Student: One phenylalanine stands out in this site, at the end of a strand in a bacterial MaoC family dehydratase. These are the starting sequences.

Target: MNVKRINDFKIGDKEFFSKTISESDVYLYAGVTGDLAPHHVNADYAKGTRFQERIAHGLLIAGVMSSALTKLVAPGAVTLSHEVFFLAPVYFGDTVYAEVEVKEVDLEKRVLIIRTVVRNQNGVMVLDGSAVEKFPKAAREEKDAR

Minibinder: RIFVVEVRYRNPNGDEEVIVASVEADDDDDDDDDDVADAWLELIRIANRLHDQHEGPVRIRFYQVEDD

Predicted starting complex, target first:
């Protein structure tokens, strides 16, 4: 796989990823993170909530979105930050469609500003946000310079 | 190195509140990768708990503070 460099990018570059969110996805995420809130893991409890069914963790959906970031910038980039707004719930069985788009290229700082959006199968935006991706100089480049 | 999560939400009065949590991870020894991973996992756990406690829109931001 070719290592990507900051000069390989321009404003408007995009990548995509989609996935159906399963019960096993949610339960694995709950186990890894320890987030066992009953609206994620207790179907009987969830019936009494405004969601009426179990929902996926918002940060699980952000993790799915990061797959599109990986397609766009990896290998070569290091994520400096994520900022995410959770706008609508994702239910078990929903399909989510992530799109990431380069909005800013800073050649001197070697960073990209990327808009990160996720929609469900009905076109409802469930997540909006941004990521900052840095392309550090390679260690080999530093050795060659000195 | 300091790893940070900010969680922003609107309280019942309509005001925006910000909760900030941070974890310091030392990257000077041989197991720095494990320490960094543990730091992020702790911040993710905090963010999940806060998000689960709030019914309205939530903004979550993860970042790190460089020493130099």
């Amino acid at each position: 796989m070719n290592v990507k460099r900051i000069n390989d990018f321009k404003i408007g570059d995009k990548e995509f990823f989609s996935k159906t969110i399963s019960e096993s996805d949610v339960y694995l995420y709950a186990g890894v993170t320890g987030d066992l809130a009953p609206h994620h893991v207790n179907a009987d409890y969830a019936k009494g909530t405004r969601f009426q069914e179990r929902i996926a963790h918002g940060l699980l959906i952000a993790g799915v979105m990061s797959s599109a970031l990986t397609k766009l910038v990896a290998p070569g980039a290091v994520t400096l930050s994520h900022e995410v707004f959770f706008l609508a719930p994702v239910y078990f069985g929903d399909t989510v469609y992530a799109e990431v788009e380069v909005k800013e290229v800073d050649l001197e700082k070697r960073v990209l500003i990327i808009r990160t959006v996720v929609r469900n199968q009905n076109g409802v935006m469930v997540l909006d946000g941004s990521a900052v991706e840095k392309f550090p100089k390679a260690a080999r480049e530093e050795k060659d310079a000195r | 190195r300091i790893f940070v999560v900010e969680v922003r939400y609107r309280n019942p009065n309509g005001d925006e509140e910000v909760i900030v949590a941070s974890v310091e991870a030392d990257d000077d020894d041989d197991d720095d990768d494990d320490d960094v991973a543990d730091a992020w996992l702790e911040l993710i756990r905090i963010a999940n708990r806060l998000h689960d406690q709030h019914e309205g829109p939530v903004r979550i931001r993860f970042y790190q503070v460089e020493d130099d």

How do they meet?

Tutor: The binder's third strand pairs with the target strand ending at that residue, Phe86. Binder Ile60 and Phe62 rest on target Leu59, while the binder's helix passes target Tyr29, Thr33 and Asp35. All structures here are computed, and each verdict on whether an edit helps, harms or maintains binding is a prediction, not a measurement.

Student: The first step edits the binder with N48S+R49I+E55D. What happens?

Tutor: It is computed to be favorable and becomes the current lead. On the helix, Ser48 keeps asparagine's hydrogen bond to target Tyr29 and adds one to target Asp35, against which Ile49 now packs. Loop residue Asp55 preserves the salt bridge to target Arg50, though binder Arg45 loses a hydrogen bond. A compact hydroxyl may suit this polar spot, but no edit can be credited alone.

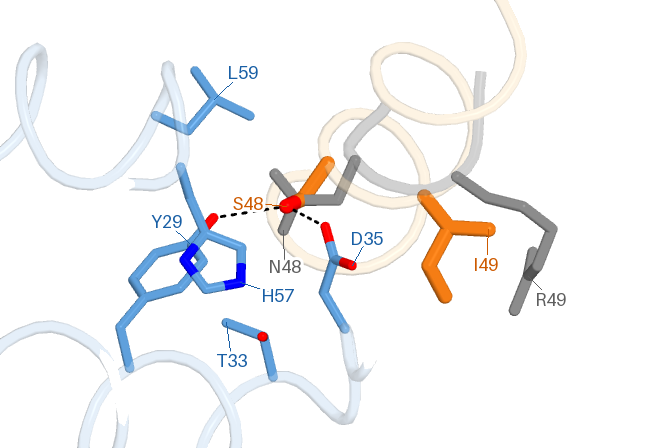
N48S and R49I near target Tyr29, Thr33 and Asp35, with old side chains gray, new ones orange and target residues blue. Each close-up shows one of several predicted models, with close polar atoms joined by dashes; only those that persist from model to model count as bonds in the text.

Student: What about R45K+S48I+Q64R?

Tutor: That is computed to be strongly unfavorable, leaving no reliable binding pose. Isoleucine cannot make Ser48's hydrogen bonds, a plausible cause. However, Arg45 lay against target Thr33 and Gln64 bonded to the backbone of target Thr79 and Leu80, so those edits may matter too.

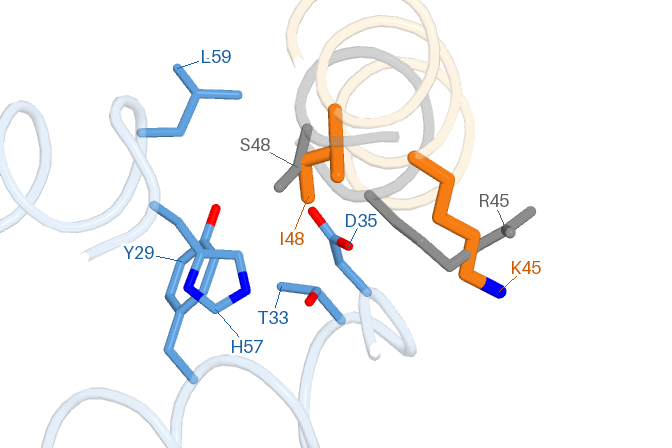
S48I and R45K near target Tyr29, Thr33 and Asp35.

Student: And R1L+S48L+V58A?

Tutor: The set is computed to be unfavorable. Leu48 touches more of the target, including His57 and Leu59, but gives up the hydrogen bonds to Tyr29 and Asp35. Binder Ala58 makes a backbone bond to target Phe86, and position 1 stays clear of the interface. Extra packing at 48 may be a poor trade for polar bonds.

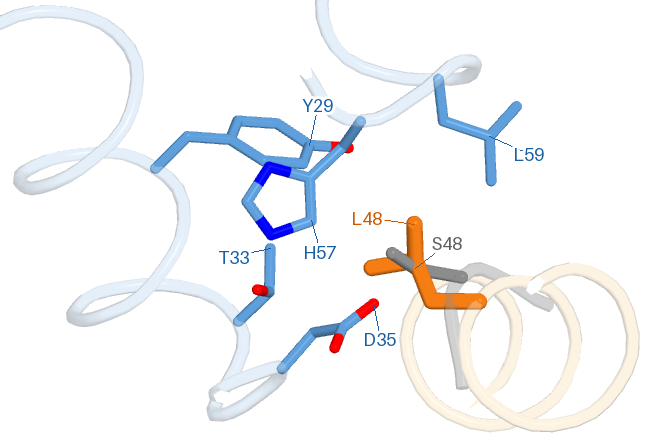
S48L among target Tyr29, Asp35, His57 and Leu59.

Student: How does D30N+D31N+R61A fare?

Tutor: It is computed to be neutral, so the current lead stays. Binder loop positions 30 and 31 have no lasting target contact either way. On the third strand, Ala61 still touches target Glu83, suggesting that arginine's length and charge are dispensable there.

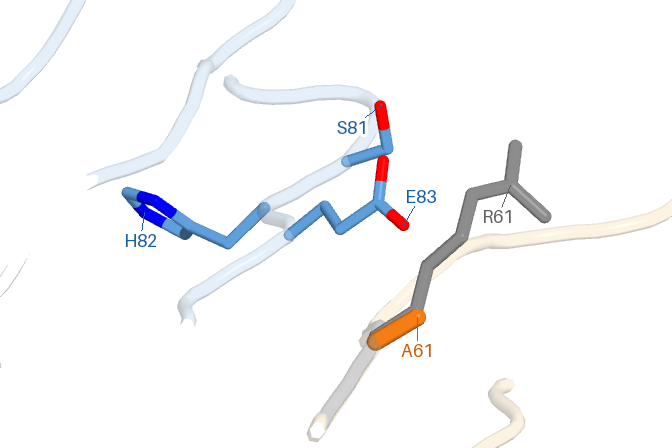
R61A beside target Ser81, His82 and Glu83.

Student: Next is F62T alone.

Tutor: This edit is computed to be strongly unfavorable, and no convincing pose remains. Phe62 packed against target Leu59 and His82 while bonding to the His82 backbone. Threonine suits strands but is much smaller and more polar, so it probably cannot replace the ring's hydrophobic packing.

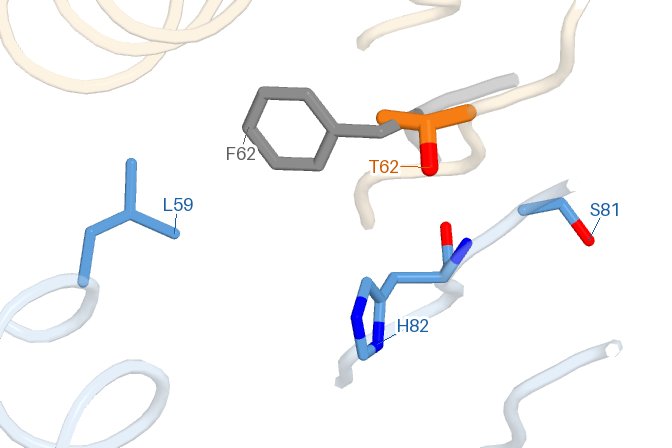
F62T, overlaid on the earlier design's pose, near target Leu59, Ser81 and His82.

Student: And its neighbor, with Y63K?

Tutor: That is computed to be unfavorable. Lysine touches target Ser81 as tyrosine did, but over on the helix, Ser48 stops packing against target Tyr29 and Ile49 leaves target Asp35. A flexible, charged side chain may support the strand less well, subtly shifting the binder.

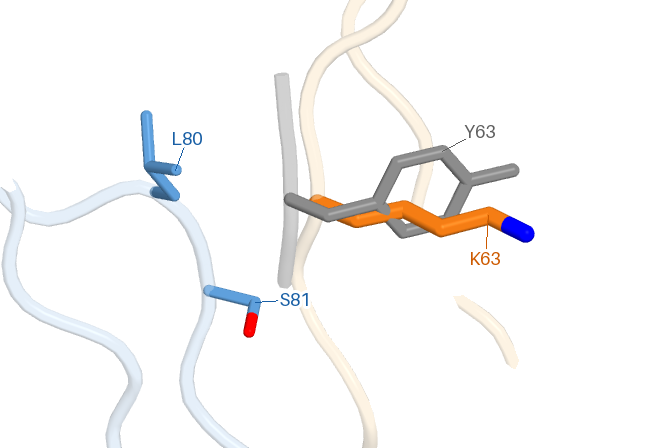
Y63K beside target Leu80 and Ser81.

Student: What comes of R45F+Y63W+Q64E?

Tutor: Together they are computed to be strongly unfavorable, with no dependable pose. Bulky rings replace the residues touching target Thr33 and Ser81, and a negative charge replaces the glutamine that bonded to the backbone of target Thr79. Any of these could be responsible.

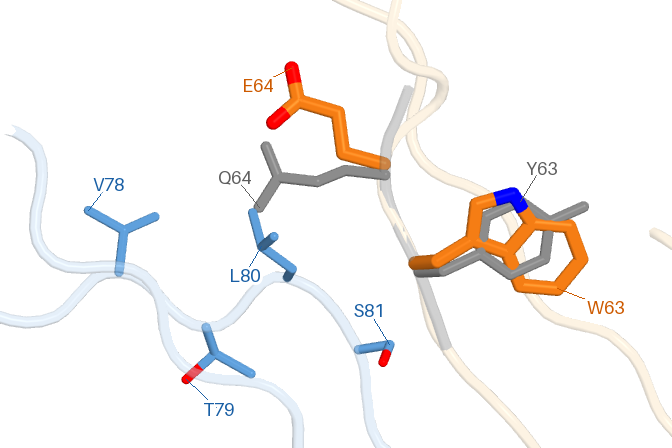
Q64E and Y63W, overlaid on the earlier design's pose, near target Thr79, Leu80 and Ser81.

Student: Then I44V+S48N+R61V?

Tutor: The combination is computed to be unfavorable. Restoring Asn48 keeps the hydrogen bond to target Tyr29 but loses the one to target Asp35, and binder Ile49 also loses touch with that aspartate. Position 44 only grazes the target either way, and Val61 still meets target Glu83. This fits a preference for serine at 48 without isolating it.

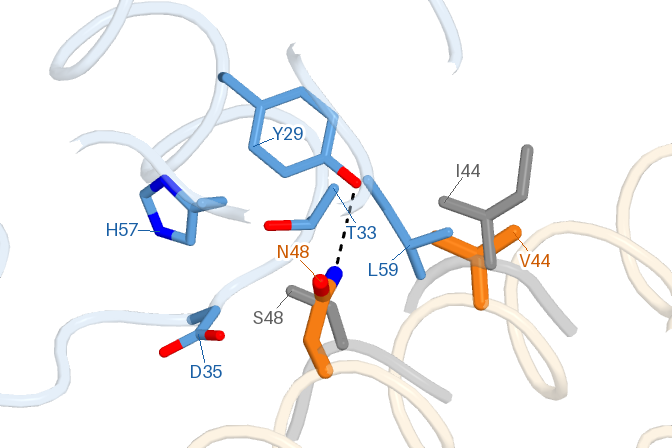
S48N and I44V near target Tyr29, Thr33, Asp35 and Leu59.

Student: What does D52S do?

Tutor: It is computed to be favorable and gives the new current lead. On the helix, Asp52 hydrogen-bonded to target His39 and His40 but held its negative charge close to target Asp35. Serine gives up the contacts with His39 and Ala37, keeps the His40 bond and adds one to Asp35. Turning repulsion into a hydrogen bond likely explains the gain.

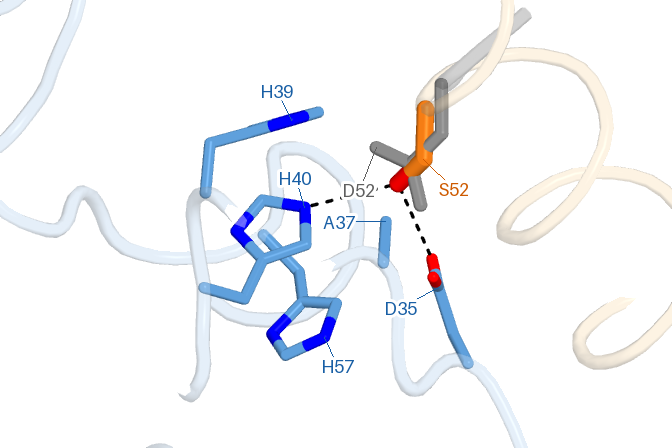
D52S near target Asp35, Ala37, His39 and His40.

Student: How about R59Y+R61K+Y63L?

Tutor: That is computed to be neutral and is not kept. Binder Tyr59 replaces arginine's salt bridge to target Glu83 with a hydrogen bond and still packs on target Phe85. Lys61 now forms a salt bridge to Glu83, perhaps compensating, while Leu63 maintains contact with target Ser81.

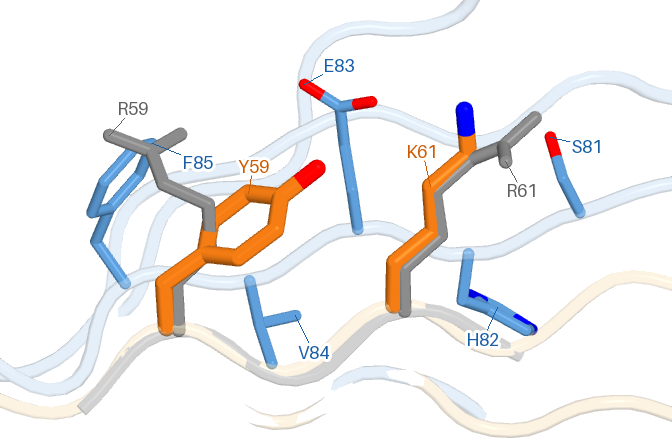
R59Y and R61K near target Glu83 and Phe85.

Student: And I19V+H54I+G56D?

Tutor: This step is computed to be favorable, so it becomes the current lead. In the loop before the third strand, Asp56 packs against target Phe86, where glycine made no steady contact, though binder Asp55 loses some packing on target Arg50. Positions 19 and 54 stay off the interface. The new contact may help, as might a stiffer loop, but the edits are not separated.

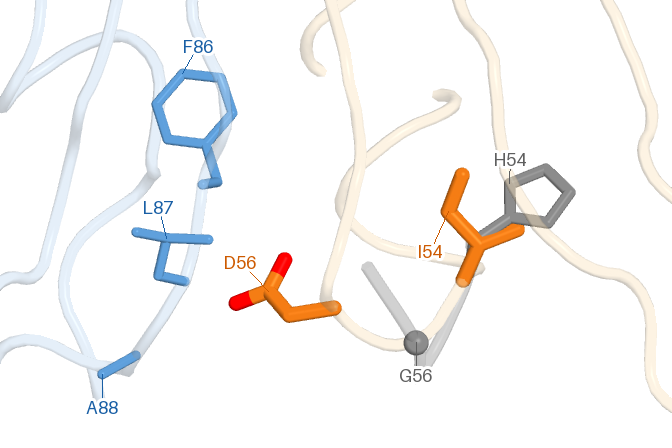
G56D and H54I near target Phe86, Leu87 and Ala88.

Student: What follows from E16P+D35R+R61K?

Tutor: The result is computed to be neutral, and the current lead stands. Binder positions 16 and 35 have no stable target contact before or after. Lys61 touches target Glu83 as arginine did, this time without a salt bridge.

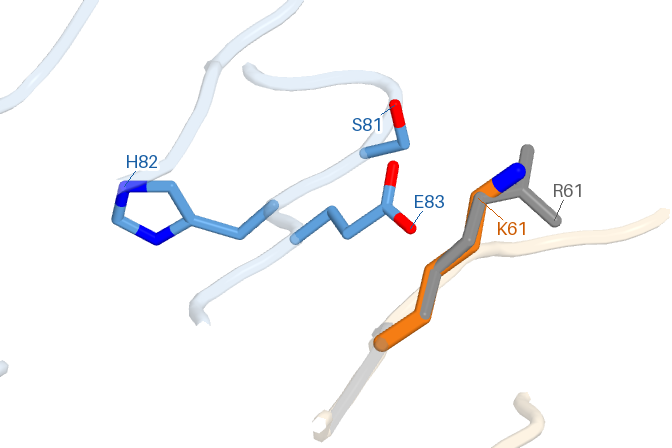
R61K beside target Ser81, His82 and Glu83.

Student: And R59M by itself?

Tutor: It is computed to be unfavorable. Methionine still packs on target Glu83 and Phe85 but cannot form the salt bridge. Nearby, binder Asp55 loses its salt bridge to target Arg50, and binder Asp56 and Val58 lose their contacts with target Phe86, so new ones elsewhere evidently do not compensate. A polar link to Glu83 seems to steady this end of the interface.

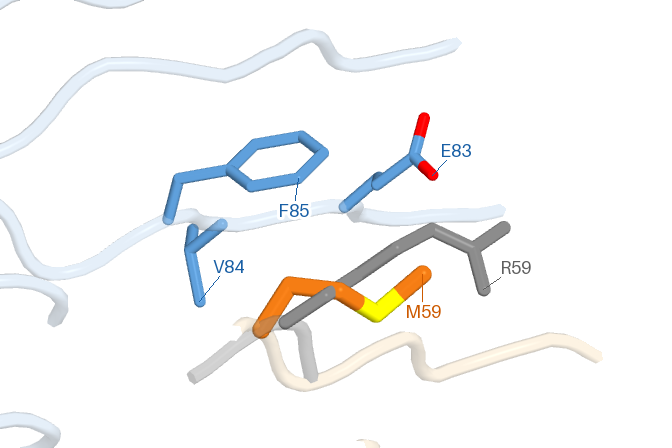
R59M beside target Glu83, Val84 and Phe85.

Student: What about A47F+S48L+D56F?

Tutor: It is computed to be strongly unfavorable, without a credible pose. Ala47 only brushed target Leu59, but a ring there might crowd it. Leu48 again removes the hydrogen-bonding hydroxyl, and Phe56 alters the residue touching target Phe86. The added bulk may simply not fit.

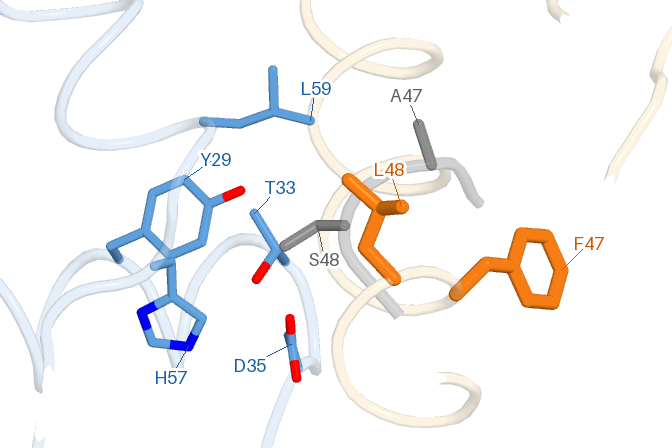
S48L and A47F, overlaid on the earlier design's pose, near target Tyr29, Asp35 and Leu59.

Student: How does I49V+P57G+R61A turn out?

Tutor: That is computed to be unfavorable. The shorter Val49 touches target Asp35 but no longer Gly34. Gly57 loses proline's light touch on target Phe86 and Leu87, and binder Asp56 comes off Phe86. Ala61 still meets target Glu83 and was tolerated earlier, so reduced packing or a looser loop is the likelier cause.

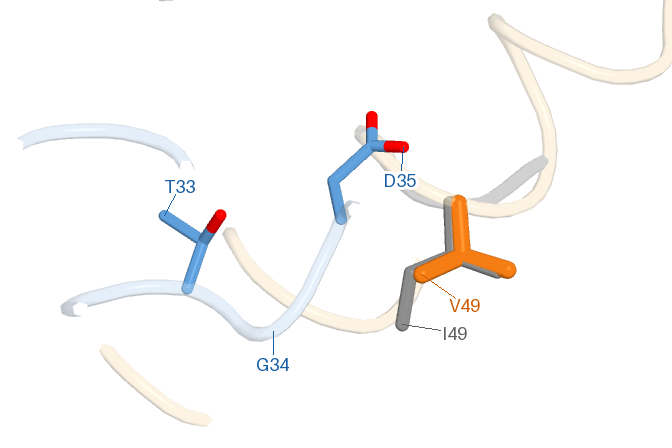
I49V beside target Thr33, Gly34 and Asp35.

Student: And S52D+R59F+F62Y?

Tutor: These are computed to be strongly unfavorable, with no trustworthy pose. Asp52 brings back the negative charge that sat near target Asp35, Phe59 cannot bond to the target's Glu83 side chain, and Tyr62 adds a hydroxyl to the ring that packed on target Leu59. Earlier designs held a pose with Asp52, so the other edits probably contribute.

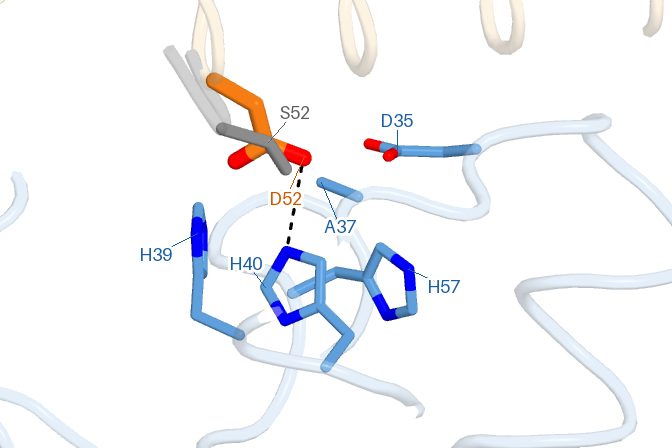
S52D near target Asp35, His39 and His40.

Student: Which design comes out best overall?

Tutor: The current lead, carrying I19V+N48S+R49I+D52S+H54I+E55D+G56D. Its predicted binding is far better than the start's, and its interface is modelled with confidence.

Final sequence: RIFVVEVRYRNPNGDEEVVVASVEADDDDDDDDDDVADAWLELIRIASILHSQIDDPVRIRFYQVEDD

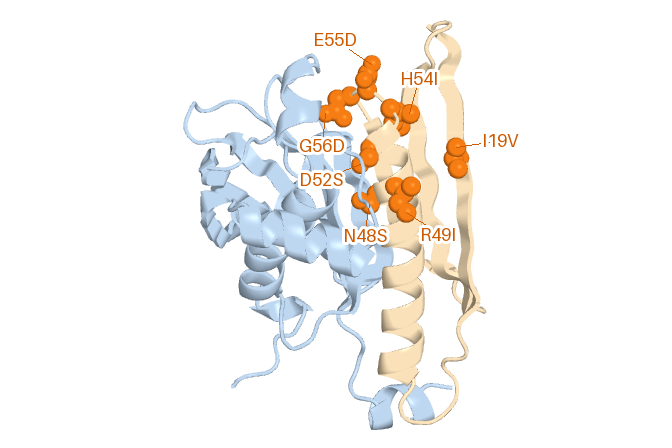
The whole final complex, with the target pale blue, the binder pale orange and side chains that differ from the start as orange spheres.

Student: So what does this target want from a binder?

Tutor: The predictions favor a strand, binder positions 58 to 64, paired along the target from Leu80 to Phe86, with Ile60 and especially Phe62 supplying hydrophobic packing on target Leu59. Binder position 59 does best with a long side chain that can bond to target Glu83, such as arginine, while 61 appears more tolerant.

On the helix, they favor small hydroxyls: Ser48 for target Tyr29 and Asp35, and Ser52 for target Asp35 and His40, with Ile49 packing alongside. In the loop, the best design uses Asp55 to pair with target Arg50 and Asp56 to touch target Phe86.

They disfavor a negative charge at binder position 52, threonine at 62, lysine at 63 and methionine at 59. Larger side chains at 48 also look risky, though that evidence comes only from combined edits.